The target is a bacterial protein of the DUF1877 family.

Target sequence: MRLWLEIEGEGALPILPGEGAALCAFCSFAVSRGFGATHPLIALADRLHDQHRVRMGPLTTFYDSEVEDAEDSEKLELAWQDAAELKEAAEQMITALDSDEQARTLARRGGAEELQEQAGALVAQLGQAVERARRVRLVYAL

The binder is a helical minibinder of 93 residues.

Starting sequence: SELDSIKAFFNNLVEHYKAAFEYLMKNPEDADLKKAENDIEAYAEQIQALINEADAEEDPEKKQAMQKKLKRMIKNLIEMILDVVDIVRKRQQ

Co-folded model of the target and the binder:
Amino acid sequence: MRLWLEIEGEGALPILPGEGAALCAFCSFAVSRGFGATHPLIALADRLHDQHRVRMGPLTTFYDSEVEDAEDSEKLELAWQDAAELKEAAEQMITALDSDEQARTLARRGGAEELQEQAGALVAQLGQAVERARRVRLVYAL
Amino acid sequence: SELDSIKAFFNNLVEHYKAAFEYLMKNPEDADLKKAENDIEAYAEQIQALINEADAEEDPEKKQAMQKKLKRMIKNLIEMILDVVDIVRKRQQ
């Protein structure tokens, strides 16, 4: 499974370290935060949100890159979001992972040990989109 | 292989929703959530059945068609899960 960034009007950005697999796994589990589940990546999302005030909305706004019908096209268009907001969310997550050993432990237990590195690469790409005032979207493929 | 990637993603997705919903479904009073869980579980069983068929398929063209259908079904499952998450979040308001 791969996750990457697209910039509106410019297309796909380069492949992230590890094809963004750890970031993809975390973001997928993060959609289920807030229900008290104990899976390490759901617990990580809860901790990042509740204790570090990380914005999960931008991180859980993603869609399949493969379009097969008009509904796919509509959903993919709705995945465009503000680059600065996504960059801030990713930065908040990196800061939390850097300062919170238990958060890093949850990432390792959930098989997303590379999460901090991949988020760092994402932030670097987002910096370019912010400078150019372009919307971005997170997309995935199997 | 592409089928191996599909299997891995689906297995993780199944672990994900079971972990999330097992906790939520401890409240038997919510008929809408119970139905949604049953629908998701039944759909996941259909995906697994097609994975097993694709795994046994020797014709490359038929296998590719099954893999394409699997990707569509997995996308639909994700949307079903997101619909449940949305319902639960609104009710926790």

The site on the target includes a helix bearing A25, F29, V31 and S32, the loop from R33 to H39 that follows it, an acidic stretch from D64 to D72, and M1, Y140 and L142 near the chain ends. All structures and binding outcomes here are computed, not measured. Each variant makes one mutation in the reference, meaning the best binder design up to that point.

## Variant 1: R89P

R89P puts proline in place of an arginine in binder helix 3. The starting design cannot be placed reliably on the target, so the arginine's contacts are unknown. In a word, the prediction for R89P is worse. The variant has no reliable placement either, so contacts cannot explain the result, though proline may disturb the helix.

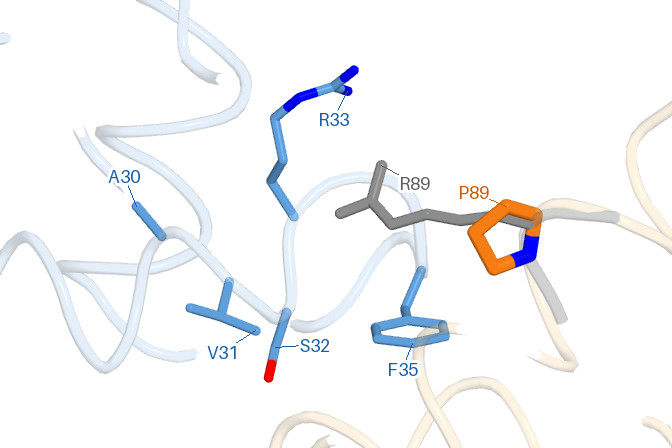
R89P, with the old side chain in gray, the new one in orange, and target residues V31, S32, R33 and F35 in blue. The close-ups each come from a single predicted structure, whose polar contacts are dashed; the description keeps to bonds found in a majority of the models.

## Variant 2: A20L

A20L enlarges an alanine in binder helix 1, again with no known contacts to go on. Predicted affinity increases greatly over the reference. The binder now takes a well-defined position, with L20 resting against target F35. Leucine probably reaches this aromatic ring where alanine falls short, giving the helix a hydrophobic anchor. A20L is carried forward.

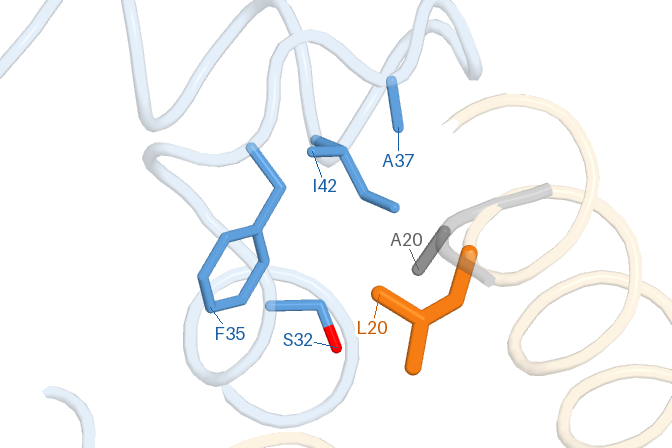
A20L with target S32, F35, A37 and I42.

## Variant 3: K71F

K71F replaces a lysine in binder helix 3 that forms a salt bridge with target E66 and lies against target L142. The outcome is a predicted loss of binding. F71 still meets L142, but the salt bridge is gone, and binder F9 loses contact with target Y140. An aromatic ring seems a poor trade for a positive charge beside the acidic stretch.

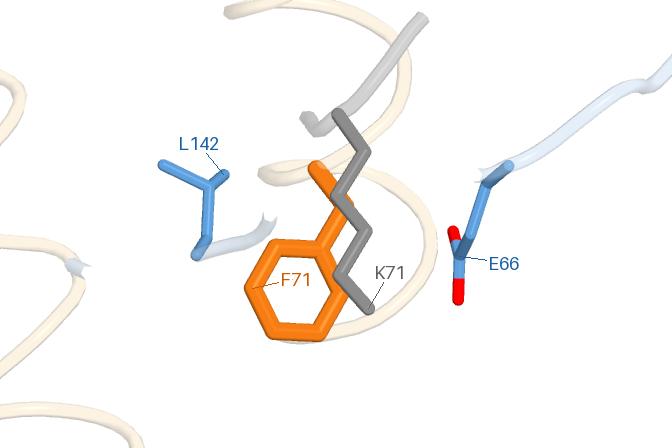
K71F with target E66 and L142.

## Variant 4: A49K

A49K adds a charge in binder helix 2, at an alanine with no lasting contact with the target. With this mutation, modelled affinity is essentially preserved. The lysine finds no steady partner either, probably because the position lies outside the interface. The reference keeps A49.

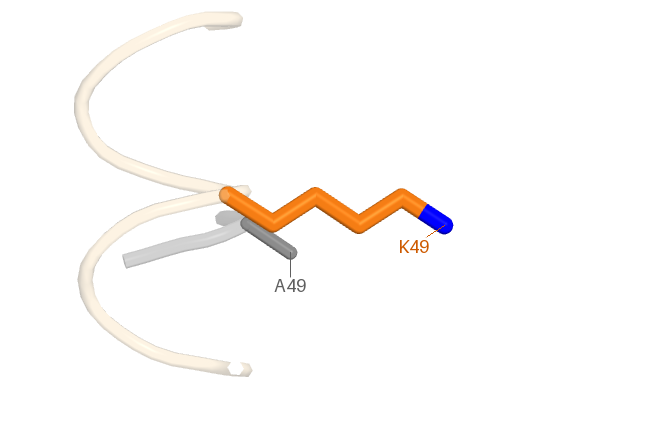
A49K, with no target residue near enough to be drawn.

## Variant 5: H16V

H16V changes a histidine in binder helix 1 that sits against target F29 and S32 and hydrogen bonds to the serine. Put briefly, the prediction is far worse. The variant no longer has a dependable bound position. Valine is shorter, its side chain cannot hydrogen bond, and its branching suits helices poorly, any of which could contribute.

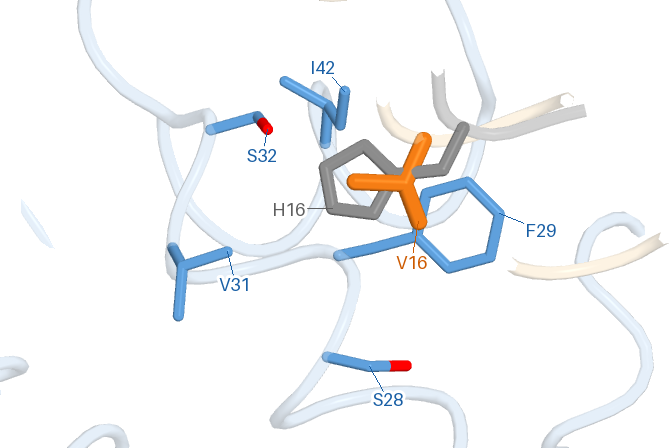
H16V with target S28, F29, V31, S32 and I42.

## Variant 6: K75R

K75R keeps a positive charge in binder helix 3. The lysine lies against target D64 and D72, forms salt bridges with both, and hydrogen bonds to the backbone of target E66. Relative to the reference, computed affinity decreases. R75 touches D64 but makes none of those polar bonds, and binder F9 parts from target Y140. This acidic niche appears to fit lysine's compact ammonium group better than arginine's broad, flat guanidinium.

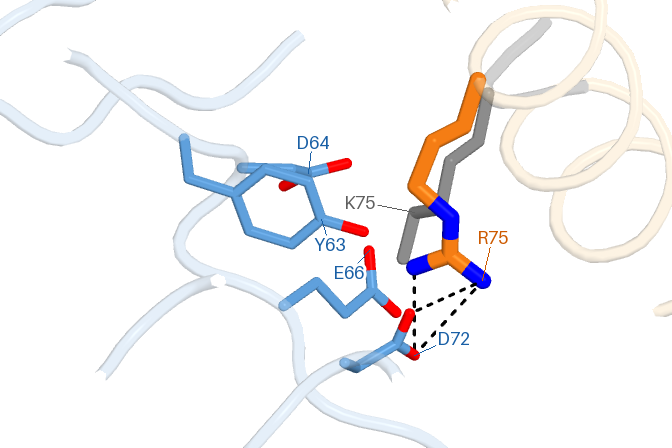
Binder mutation K75R with target Y63, D64, E66 and D72.

## Variant 7: R72A

R72A trims an arginine in binder helix 3 that only grazes target E68. The result is a loss of predicted binding. A72 has no persistent contact, and two interactions disappear elsewhere: binder F9 with target Y140, and the salt bridge from binder K71 to target E66. The arginine's charge may help hold the helix near the acidic stretch, even with little direct contact.

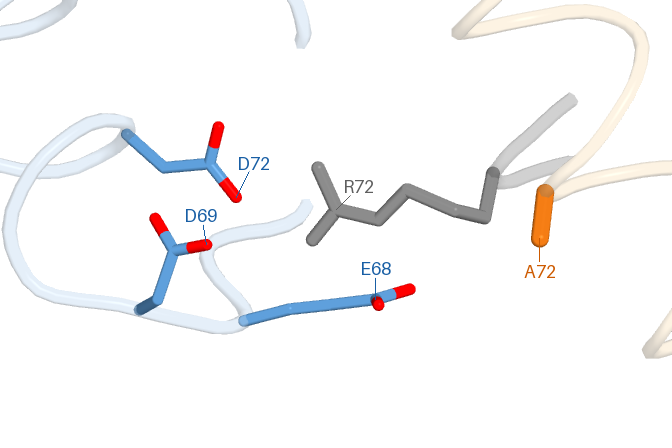
R72A with target E68, D69 and D72.

## Variant 8: E15P

E15P substitutes proline for a glutamate in binder helix 1 that hydrogen bonds to target H39. Where this mutation is made, expected affinity falls steeply. No reliable complex emerges. Besides removing the partner for H39, proline lacks a backbone amide hydrogen and probably distorts the helix that carries binder H16 and L20.

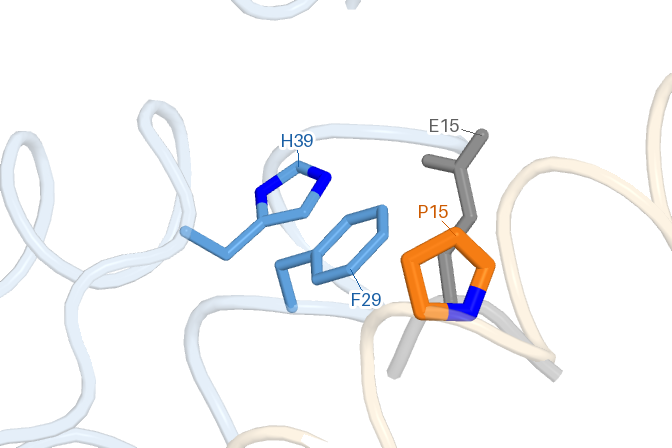
E15P with target F29 and H39.

## Variant 9: R89K

R89K exchanges one basic residue for another in binder helix 3. In the current reference, R89 hydrogen bonds to the backbone of target V31 and R33 and leans on target F35, while sitting near the like charge of R33. The one-word summary of the prediction is worse. K89 retains only the F35 contact. Arginine's value here likely comes from its guanidinium, which can donate hydrogen bonds to several backbone carbonyls at once.

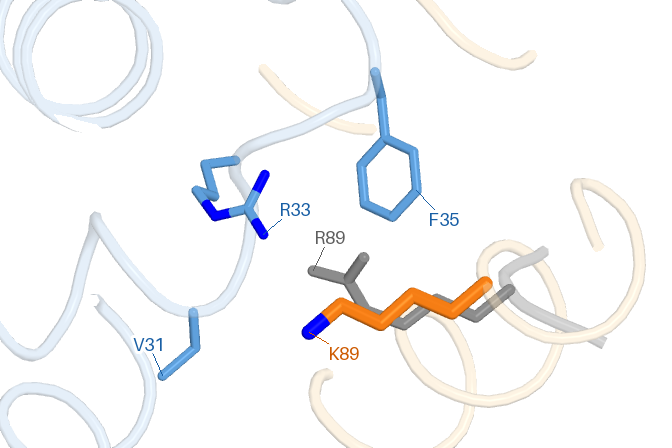
R89K with target V31, R33 and F35.

## Variant 10: N12M

N12M replaces an asparagine in binder helix 1 that just brushes target M1, A25 and F29. Modelled affinity increases compared with the reference. M12 settles against all three residues, suggesting that a longer, flexible, nonpolar side chain fills this hydrophobic patch better than a short amide. N12M joins A20L in the reference.

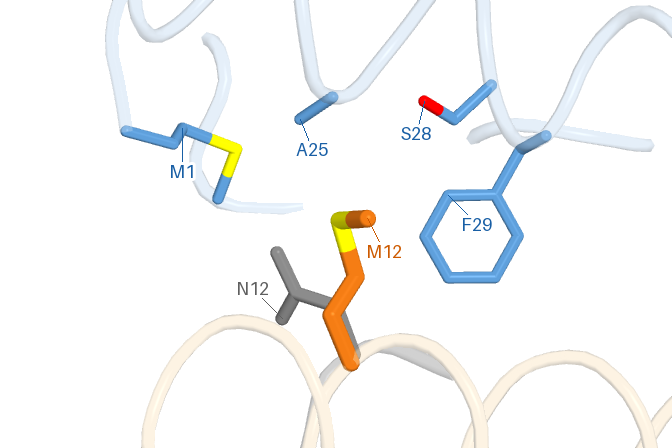
N12M with target M1, A25, S28 and F29.

## Variant 11: K75F

K75F puts an aromatic ring in binder helix 3, where the lysine contacts target D64, forms a salt bridge with target D72 and hydrogen bonds to the backbone of target E66. The outcome is a large predicted loss of binding. The binder can no longer be placed with confidence. As with arginine, losing lysine's polar bonds is the likely cause, here compounded by an uncharged ring among carboxylates.

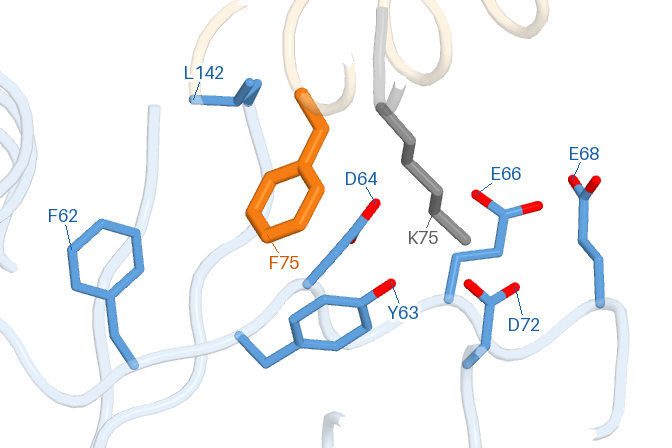
Binder mutation K75F with target Y63, D64, E66, E68 and D72.

## Variant 12: A19M

A19M lengthens an alanine in binder helix 1 that rests on target H39. With methionine here, computed affinity drops sharply. M19 touches target T38 as well as H39, and binder K71 gains contact with target L142. However, binder F9 leaves target Y140 and binder Y23 leaves target F35. The larger side chain may act as a wedge that shifts helix 1 on the target.

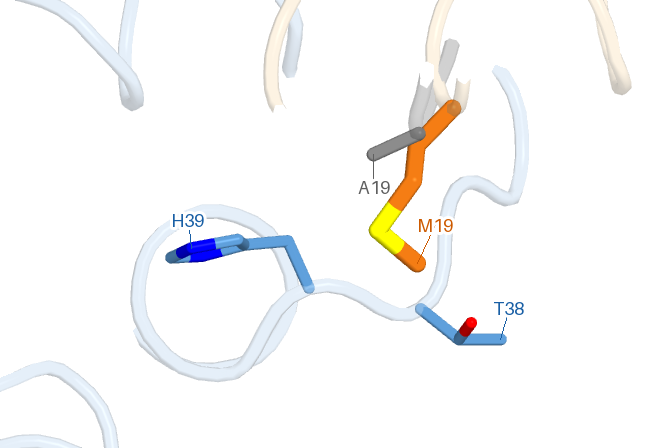
A19M with target T38 and H39.

## Variant 13: E15Q

E15Q turns an acid into an amide in binder helix 1. The glutamate now lies against target F29 and H39 and hydrogen bonds to the histidine. In short, the prediction is worse. Q15 keeps the hydrogen bond but not the packing. Binder A19 also loses target H39, although binder I78 gains target Y140. Since proline also fares badly here, the carboxylate itself may help seat the helix against H39.

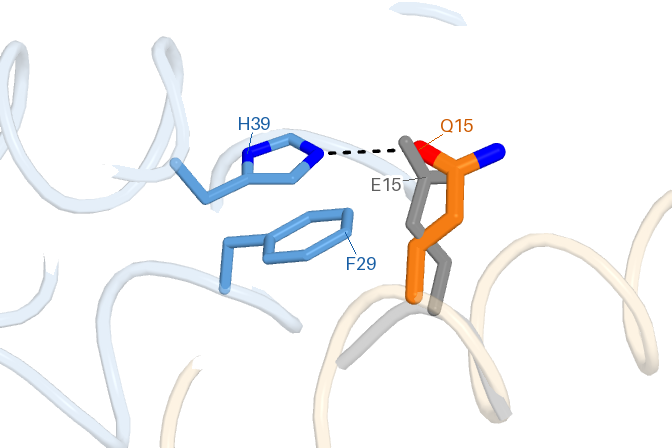
E15Q with target F29 and H39.

## Variant 14: L20P

L20P places proline in binder helix 1, at the leucine that contacts target F35. Against the reference, predicted affinity decreases greatly. The bound position becomes uncertain, as it is with alanine here. This fits the idea of leucine as an anchor, and proline probably bends the helix as well.

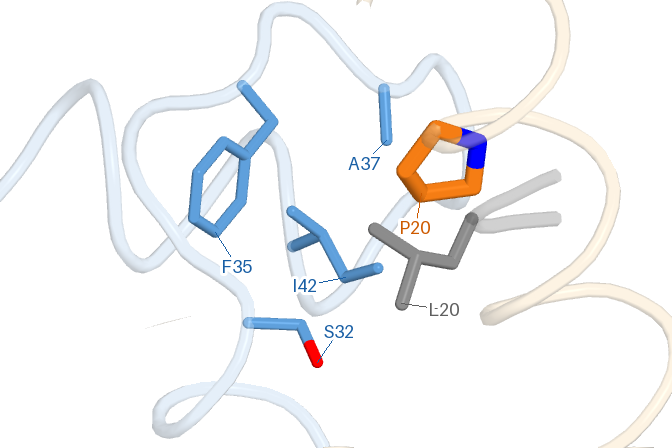
L20P with target S32, F35, A37 and I42.

## Variant 15: V88W

V88W enlarges a valine in binder helix 3 that touches target F35. The outcome is no real change in predicted binding. W88 reaches target G34 as well as F35, but binder R89 and Q92 both lose their contact with F35. The gains and losses plausibly cancel, and the reference keeps V88.

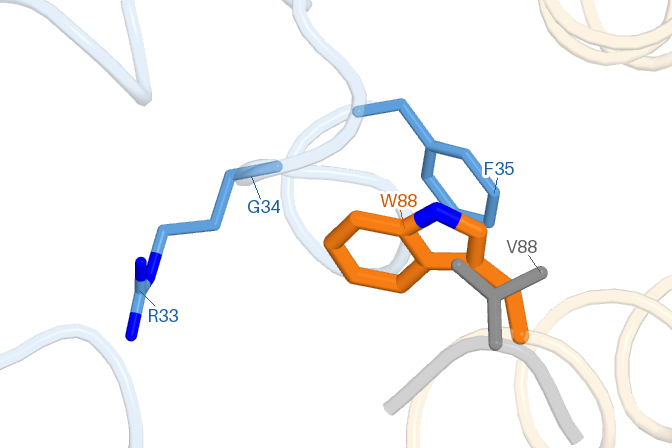
V88W with target R33, G34 and F35.

## Variant 16: Y23A

Y23A removes an aromatic ring from binder helix 1 that lies across target F35, G36 and A37. Where Y23A is made, modelled affinity climbs markedly. A23 still touches F35 and A37, and binder L24 now reaches F35 too. The tyrosine may hold the loop at a distance, whereas alanine lets it nestle against the helix. Y23A is carried forward.

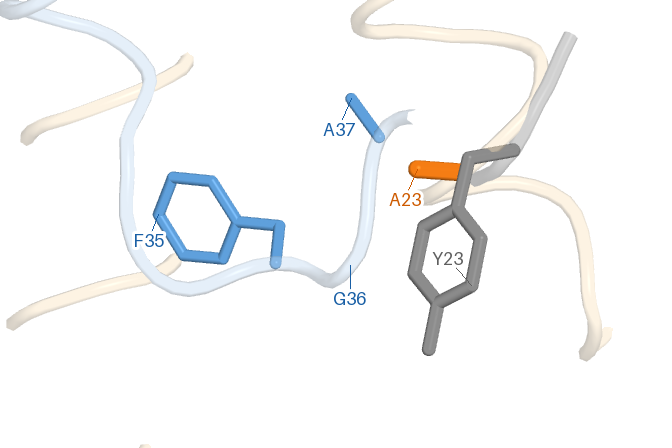
Y23A with target F35, G36 and A37.

## The final design

The best design overall is N12M/A20L/Y23A, which is predicted to bind far better than the start and has a confidently modelled interface.

Final sequence: SELDSIKAFFNMLVEHYKALFEALMKNPEDADLKKAENDIEAYAEQIQALINEADAEEDPEKKQAMQKKLKRMIKNLIEMILDVVDIVRKRQQ

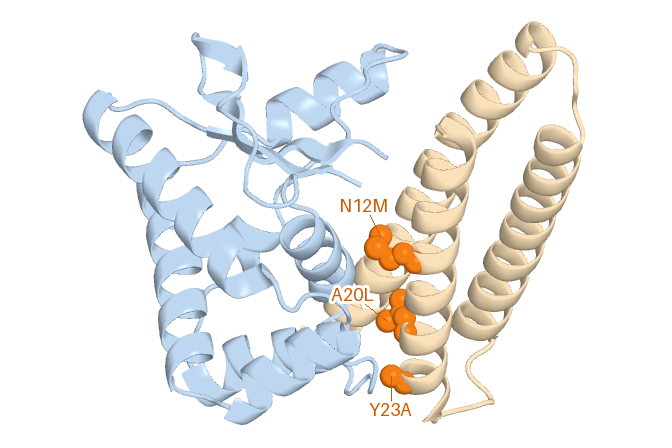
The final complex, with the target in pale blue, the binder in pale orange and the side chains of N12M/A20L/Y23A as orange spheres.

## What this target wants from a binder

The predictions favor a binder whose helices 1 and 3 surround target F35, using L20, A23, L24, V85, V88 and R89. Among the residues compared, leucine does best at binder position 20 and alanine at 23. A second hydrophobic patch, target M1, A25 and F29, prefers methionine to asparagine at binder position 12. Binder F9, I74 and L82 add nonpolar contacts, though no variant tests them directly.

The favored polar residues are specific: binder E15 for target H39, binder H16 for target S32, and binder R89 for the backbone of target V31 and R33. Opposite the target's acidic stretch, the predictions favor positive charge at binder K71, R72 and K75, with lysine in particular at 75.

The changes to avoid are proline in the binding helices, bulky side chains at binder positions 19 and 23, and loss of positive charge facing the acidic stretch. Even the conservative E15Q, K75R and R89K lower predicted binding. Binder positions 49 and 88 tolerate the mutations tried, with no predicted gain.